Side chains at an antibody interface with a putative decoration protein

The surface we are looking at is made mostly of loops, with a little helix and strand alongside. It belongs to a putative decoration protein, possibly just one domain of it, and our binder is an antibody Fv.

Here is the target: MAITEVFTHKQPLGNSDPAHTAYGPGELTASTPAMTPLMLDATSGKLTVWDGAHAGAATGILAVTADQNSAELAFYKSGSFRIEDVLWPSAVTDENIKRNAFAGTAISIV

And here is the starting design: VH: EVTLKESGPALVKPTQTLTLTCTFSGFSLTKTWDEVGWIRQPPGKALEWLANIYGNDNKAYNPSLKNRLTISKDTSKNQVVLTMTNMDPVDTATYYCARVELFGFAVWGQGTMVTVSS VL: DIQMTQSPSSLSASVGDRVTITCLASEDIHLRLAWYQQKPGKAPKLLIYAADVLQSGVPSRFSGSGSGTDYTLTISSLQPEDFATYYCQQDYKPPWTFGGGTKVEIK

Structure prediction before any mutation:
Amino acid sequence: MAITEVFTHKQPLGNSDPAHTAYGPGELTASTPAMTPLMLDATSGKLTVWDGAHAGAATGILAVTADQNSAELAFYKSGSFRIEDVLWPSAVTDENIKRNAFAGTAISIV
Amino acid sequence: EVTLKESGPALVKPTQTLTLTCTFSGFSLTKTWDEVGWIRQPPGKALEWLANIYGNDNKAYNPSLKNRLTISKDTSKNQVVLTMTNMDPVDTATYYCARVELFGFAVWGQGTMVTVSS
Amino acid sequence: DIQMTQSPSSLSASVGDRVTITCLASEDIHLRLAWYQQKPGKAPKLLIYAADVLQSGVPSRFSGSGSGTDYTLTISSLQPEDFATYYCQQDYKPPWTFGGGTKVEIK
């Protein structure tokens, strides 16, 4: 369950559209840097590192470096992110999988 | 506790095929993100990546070795096997297997020295 | 292939000194950099990944920094057990490549 924050989008024309953050329960297994793609574990429903096996399964991007002791994770639920700025796990090398990782979410990979 | 140990011949003649086995414990190499790689180090020189294998059986190879490498796994035995064909004295090195947890090679075997000479 | 150039190739320092090792990538590697310590006759040990994240069990005197092509490993107060060779490695795109190493000797 994510904690909802007040989100602000600047108006069109000349706007800079900041990424919107939320908080949710996490189950990271190691120190995980900000900008790592996240998914929901199918059994626990908690946020974990995106597995790269299913395009479109990523649900957020970790906003603040966290670890296995972090009960809640701050993550981006929306925004535009350059493909090179996202810390894709080493197993994810296919550009199509990266570009479609967040398909159906408010996150765009540019 | 995750451990890895390399095994194979210490001496190989030029043109022969090297087969190395990495026996590991503490994980099963079955999940997509499970990852084991092979790295070598010639005496007194820098490390060189050879190949990785993933829990979903995907593989990645160093292209400079021109199809000399084959990597495979046997998850029932907790083993990864590397085969390197057409060995040459320049391939003399310590060969390591190592596990990637999220980023980087986090746990390494002790290494096995392979000498290639007549 | 991405070339990784380390400097210096060797250095000598005293216990307590601040030591800085640099790693230059031939192209932007977007923070996908790891640092390893290797003592003679031993396997490498991961110190830092993702440029600045400490591996579990690594003393806090080790830190990483940098972005783009330029990365730095810092040992804030050198200890006798830090005598080793240090390697950087990029994991941005295959082949995964290592730097040539920096040998740190204690005076």

Every structure and every effect on binding that I describe is computed, and none is measured. Binder residues carry HC or LC for the heavy or light chain, numbered sequentially along each; unlabelled residues are the target's. Each round makes one mutation in the best design so far, and the mutation stays only if I say so.

We begin with LC Ala50 to Leu, in CDR-L2. The starting design cannot be placed reliably on the target, so the alanine's contacts are unknown. The predicted effect on affinity is detrimental. The variant's position is also uncertain, leaving no contacts to explain why.

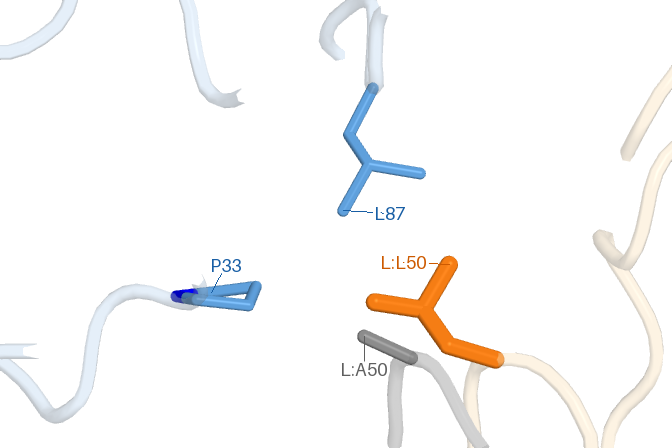
LC Ala50 to Leu with Pro33 and Leu87, showing the old side chain in gray, the new in orange and target residues in blue. In every panel, a dashed line is a polar contact in that particular model; some don't hold up in repeat predictions, and the text doesn't count them.

Next comes LC Arg32 to Val, in CDR-L1, again with unknown partners. I'd call it a predicted loser for binding. A long, charged side chain becomes short and nonpolar, but without a dependable complex I can't say which difference matters.

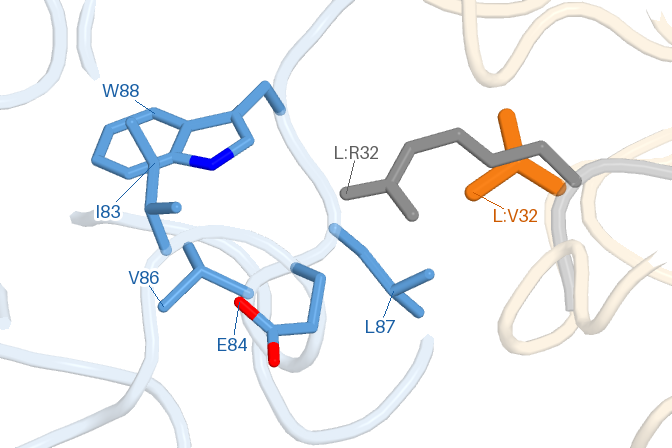
LC Arg32 to Val, with target Glu84, Leu87 and Trp88.

Here we examine HC Tyr54 to Leu, in CDR-H2, where the tyrosine's contacts are likewise unresolved. Modelled binding is diminished. The ring or its hydroxyl may be useful, though the variant's placement is too uncertain to tell.

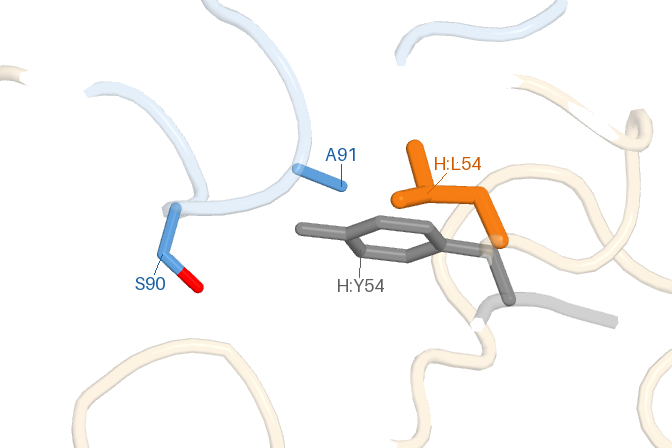
HC Tyr54 to Leu, with target Ser90 and Ala91.

Now take LC Ala50 to Lys, which puts a charge at that unplaced CDR-L2 position. For this variant, the expected strength of binding shrinks. No trustworthy arrangement emerges, so the cause stays open.

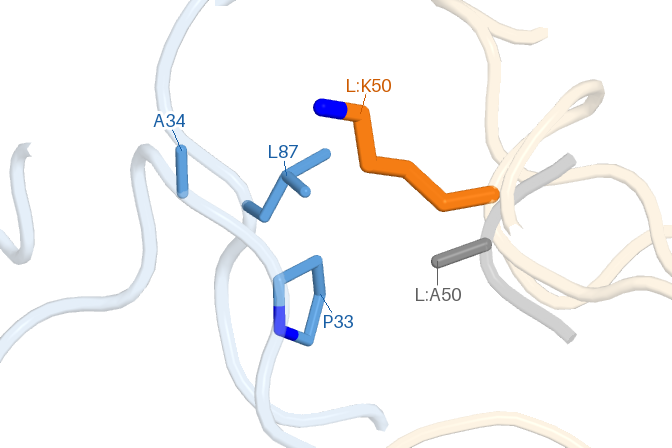
LC Ala50 to Lys, with target Pro33, Ala34 and Leu87.

HC Leu102 to Ile, in CDR-H3, moves the branch in a side chain whose partners we can't yet assign. The variant is predicted to associate about as readily as the best design so far, and the leucine stays. The isoleucine rests against Val49, suggesting that a similar hydrophobic side chain is tolerated.

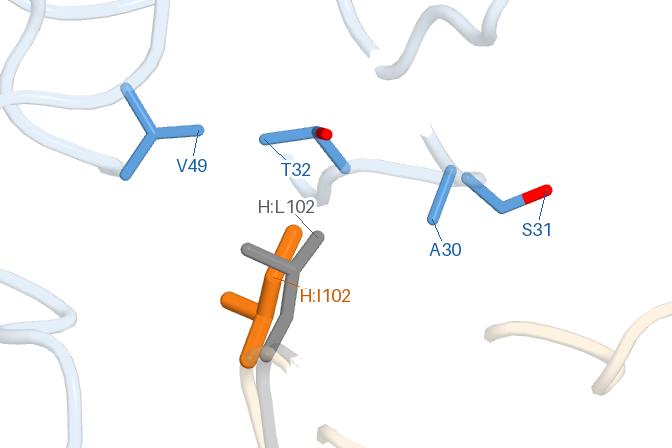
HC Leu102 to Ile, with target Thr32 and Val49.

This round is LC His30 to Tyr, in CDR-L1, with the histidine's contacts undetermined. The computed effect on affinity is detrimental. The larger ring brings no well-defined complex, and I have no structural explanation.

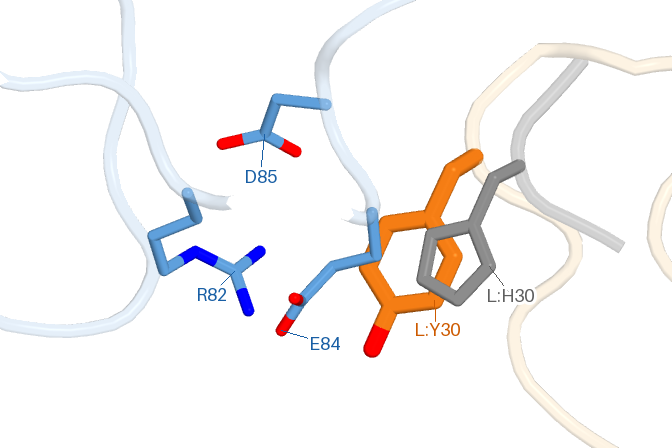
LC His30 to Tyr, with target Arg82, Glu84 and Asp85.

Consider HC Ala60 to Lys, in CDR-H2, another position without known contacts. I'd call it a predicted winner for binding, and it is carried forward. The lysine lies against Thr93, probably spanning a distance that alanine cannot. We now have a best design whose contacts we can read.

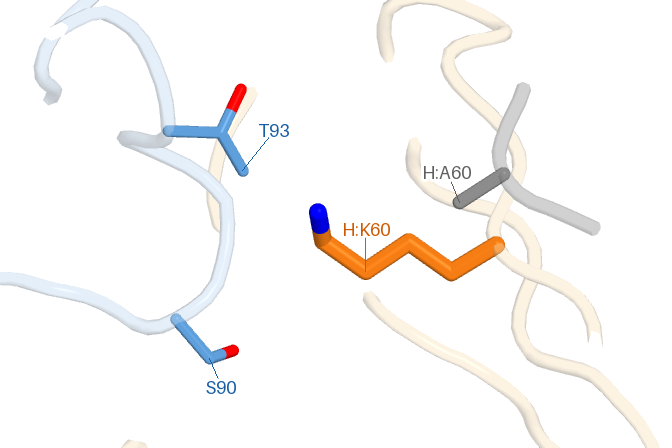
HC Ala60 to Lys, with target Ser90 and Thr93.

Here we examine LC Ala50 to Met. The alanine's methyl group sits against the ring of Pro33. Predicted binding is greatly diminished, and the antibody no longer has a clear position. The likely reason is that this space is too tight for a long side chain, which would also fit the leucine and lysine results.

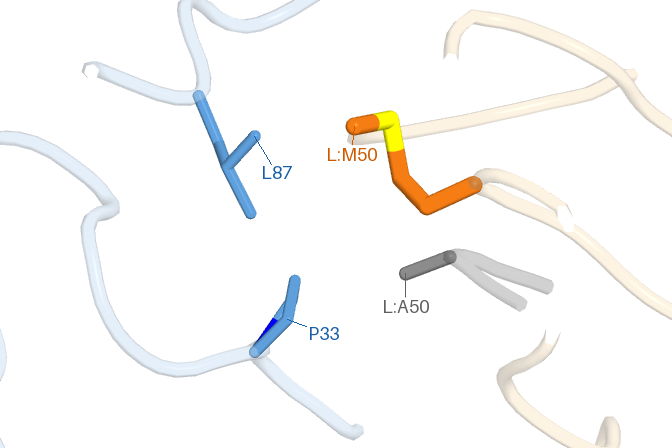
LC Ala50 to Met, with target Pro33 and Leu87.

Next is LC Arg32 to Lys. The arginine lies against Leu87 and hydrogen-bonds to the backbone of Trp88. For this variant, the computed strength of binding shrinks sharply, and the complex becomes uncertain. Lysine keeps the positive charge, so I infer that arginine's reach or its flat guanidinium group matters.

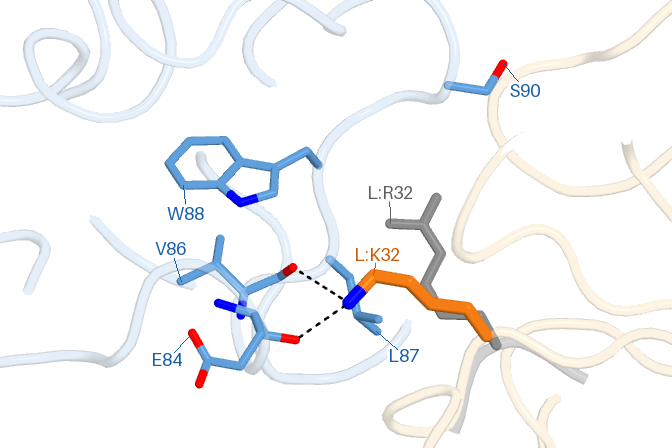
LC Arg32 to Lys, with target Glu84, Leu87 and Trp88.

LC Tyr49 to Ser takes us into the framework, where the tyrosine leans on Ser31 and hydrogen-bonds to its backbone. The variant is expected to associate far less readily than the best design so far, and it cannot be placed reliably. Serine also has a hydroxyl, but presumably lacks the length to deliver it and the ring's packing surface.

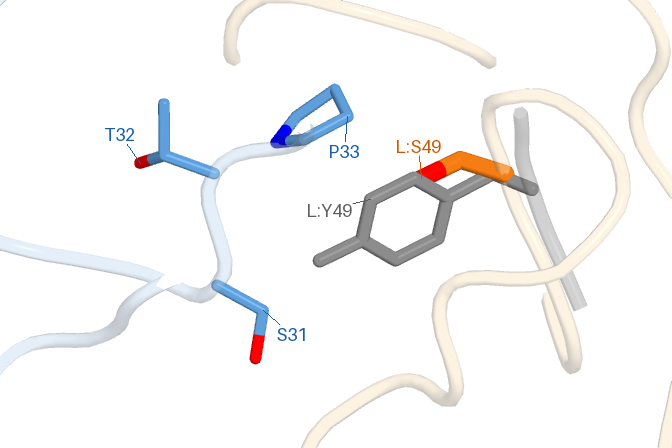
LC Tyr49 to Ser, with target Ser31, Thr32 and Pro33.

In CDR-L3 we have LC Tyr92 to Arg, where the tyrosine only grazes Glu84. The predicted effect on affinity is detrimental. Arginine makes just as marginal a contact, despite the opposite charges, so the contacts don't account for the loss.

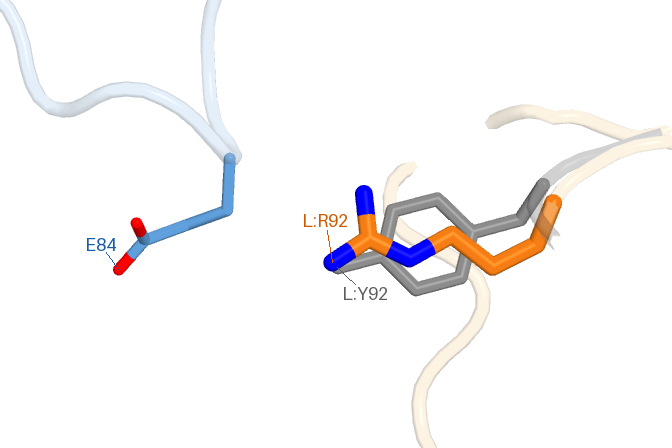
LC Tyr92 to Arg, with target Glu84.

Now take HC Trp33 to Asn, in CDR-H1. The tryptophan rests against Asp51. I'd call this a big winner for predicted binding, and it is kept. The asparagine hydrogen-bonds to the backbones of Trp50 and Asp51 while fitting against Asp51 and Pro89. Elsewhere, HC Lys60 gains a hydrogen bond to the Ser90 backbone, and HC Leu102 gains contact with target Thr32. My reading is that a compact amide suits this exposed backbone better than a bulky indole does, and lets the neighbouring loops settle in.

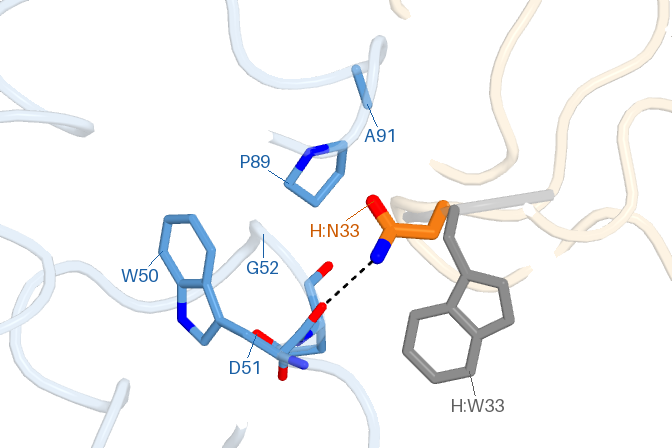
HC Trp33 to Asn, with target Trp50, Asp51 and Pro89.

Here we examine HC Phe103 to Asn, in CDR-H3. The phenyl ring touches both Pro33 and Leu87. Modelled binding is severely diminished, with no dependable placement left. A small polar amide probably cannot cover those two nonpolar side chains as the ring does.

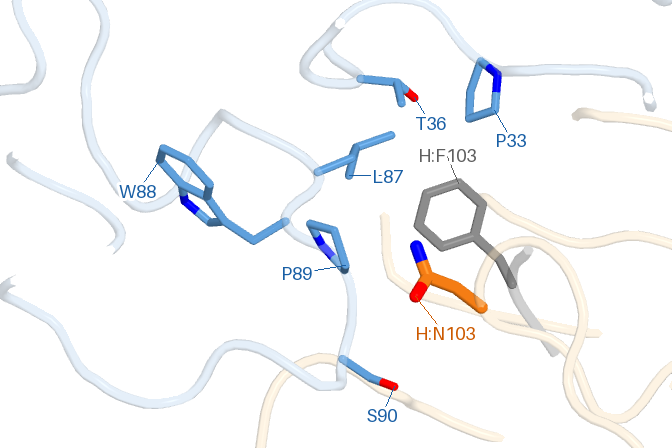
HC Phe103 to Asn, laid onto the earlier design's pose, with target Pro33 and Leu87.

Next door is HC Leu102 to Thr. The leucine nestles against target Thr32 and Val49. For this variant, the predicted strength of binding shrinks a great deal. Threonine only brushes Val49, and HC Asn33 loses its backbone hydrogen bonds and its contact with Pro89. That suggests the longer hydrophobic side chain also helps hold CDR-H1 against the target.

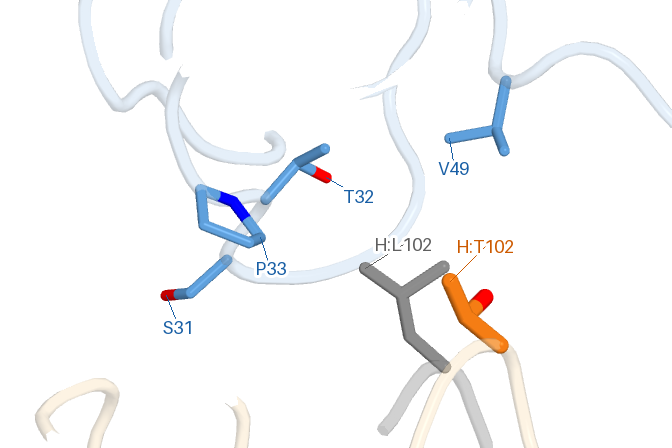
HC Leu102 to Thr, with target Thr32 and Val49.

LC Ala50 to Lys returns, now in a design where the alanine visibly meets Pro33. The variant is predicted to associate far less readily than the best design so far, and its position becomes unclear. Crowding again seems likely, perhaps with the added cost of burying a charge.

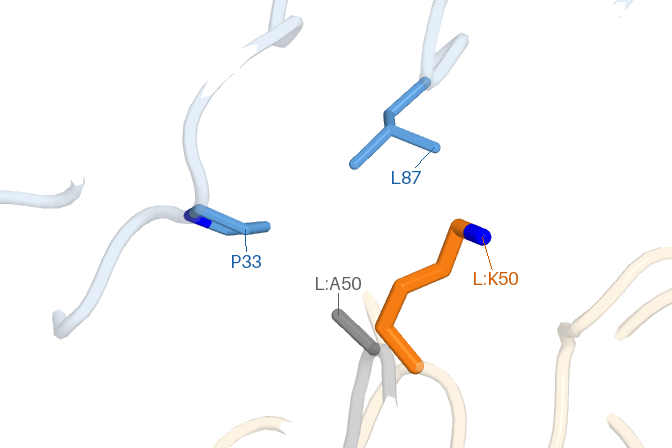
LC Ala50 to Lys, with target Pro33 and Leu87.

This round is LC Pro94 to Phe, in CDR-L3, where the proline makes no consistent contact with the target. The expected effect on affinity is beneficial, and the mutation stays. The new ring reaches Thr93. HC Lys60 now hydrogen-bonds to Thr93 instead of the Ser90 backbone, while LC Tyr92 loses its contact with Glu84. The gains around Thr93 apparently outweigh those losses.

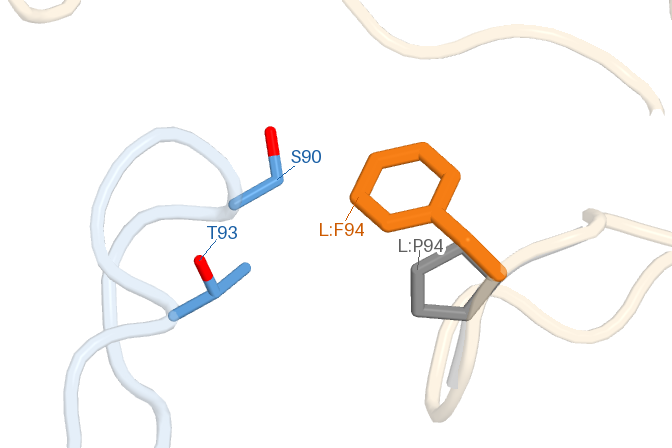
LC Pro94 to Phe, with target Ser90 and Thr93.

Consider HC Glu35 to Arg, in CDR-H1. The glutamate hydrogen-bonds to Ser90. I'd call this a heavy loser for predicted binding, and it leaves no reliable complex. A hydrogen-bond acceptor becomes a longer donor of opposite charge, which probably neither fits the space nor preserves the bond.

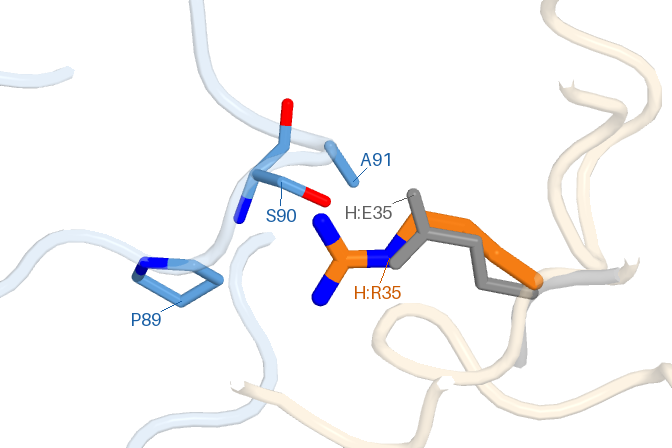
HC Glu35 to Arg, laid onto the earlier design's pose, with target Pro89, Ser90 and Ala91.

Here we examine LC Arg32 to Val again, with the arginine now seen touching Leu87 and bonding to the Trp88 backbone. Computed binding is greatly diminished. Valine scarcely reaches Leu87, and HC Thr32 loses contact with Gly52. A short hydrocarbon side chain cannot supply that hydrogen bond, which plausibly loosens the wider interface.

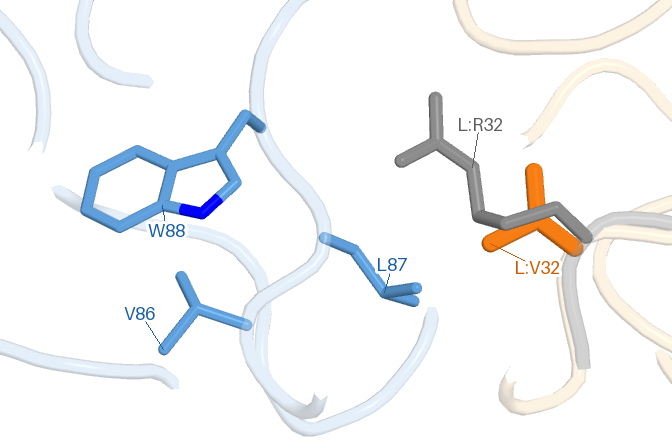
LC Arg32 to Val, with target Val86, Leu87 and Trp88.

The best design overall combines HC Ala60 to Lys, HC Trp33 to Asn and LC Pro94 to Phe. It is predicted to bind far better than the start, with a confidently modelled interface.

Its sequence is: VH: EVTLKESGPALVKPTQTLTLTCTFSGFSLTKTNDEVGWIRQPPGKALEWLANIYGNDNKKYNPSLKNRLTISKDTSKNQVVLTMTNMDPVDTATYYCARVELFGFAVWGQGTMVTVSS VL: DIQMTQSPSSLSASVGDRVTITCLASEDIHLRLAWYQQKPGKAPKLLIYAADVLQSGVPSRFSGSGSGTDYTLTISSLQPEDFATYYCQQDYKFPWTFGGGTKVEIK

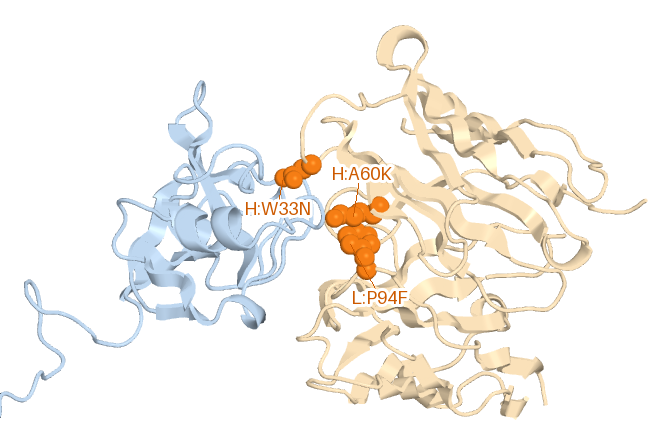
The whole final complex, with the target pale blue, the binder pale orange and side chains that differ from the start as orange spheres.

So what does this target want? The predictions favor well-placed hydrogen bonds to its loops: a compact amide at HC Asn33 for the Trp50 and Asp51 backbones, LC Arg32 for the Trp88 backbone, and LC Tyr49 for the Ser31 backbone. Ser90 takes hydrogen bonds from HC Glu35 and HC Tyr54, with LC Trp96 packed alongside. At Thr93, they favor the long, polar HC Lys60 together with the aromatic LC Phe94.

They also favor nonpolar side chains of matching size: HC Phe103 across Pro33 and Leu87, HC Leu102 against target Thr32 and Val49, and the small LC Ala50 against Pro33. They argue against enlarging LC Ala50, restoring tryptophan at HC position 33, putting small polar residues at those CDR-H3 positions, shortening LC Arg32 or LC Tyr49, and reversing the charge of HC Glu35. And charge alone looks like a poor guide, since neither LC Arg32 to Lys nor LC Tyr92 to Arg preserves predicted binding.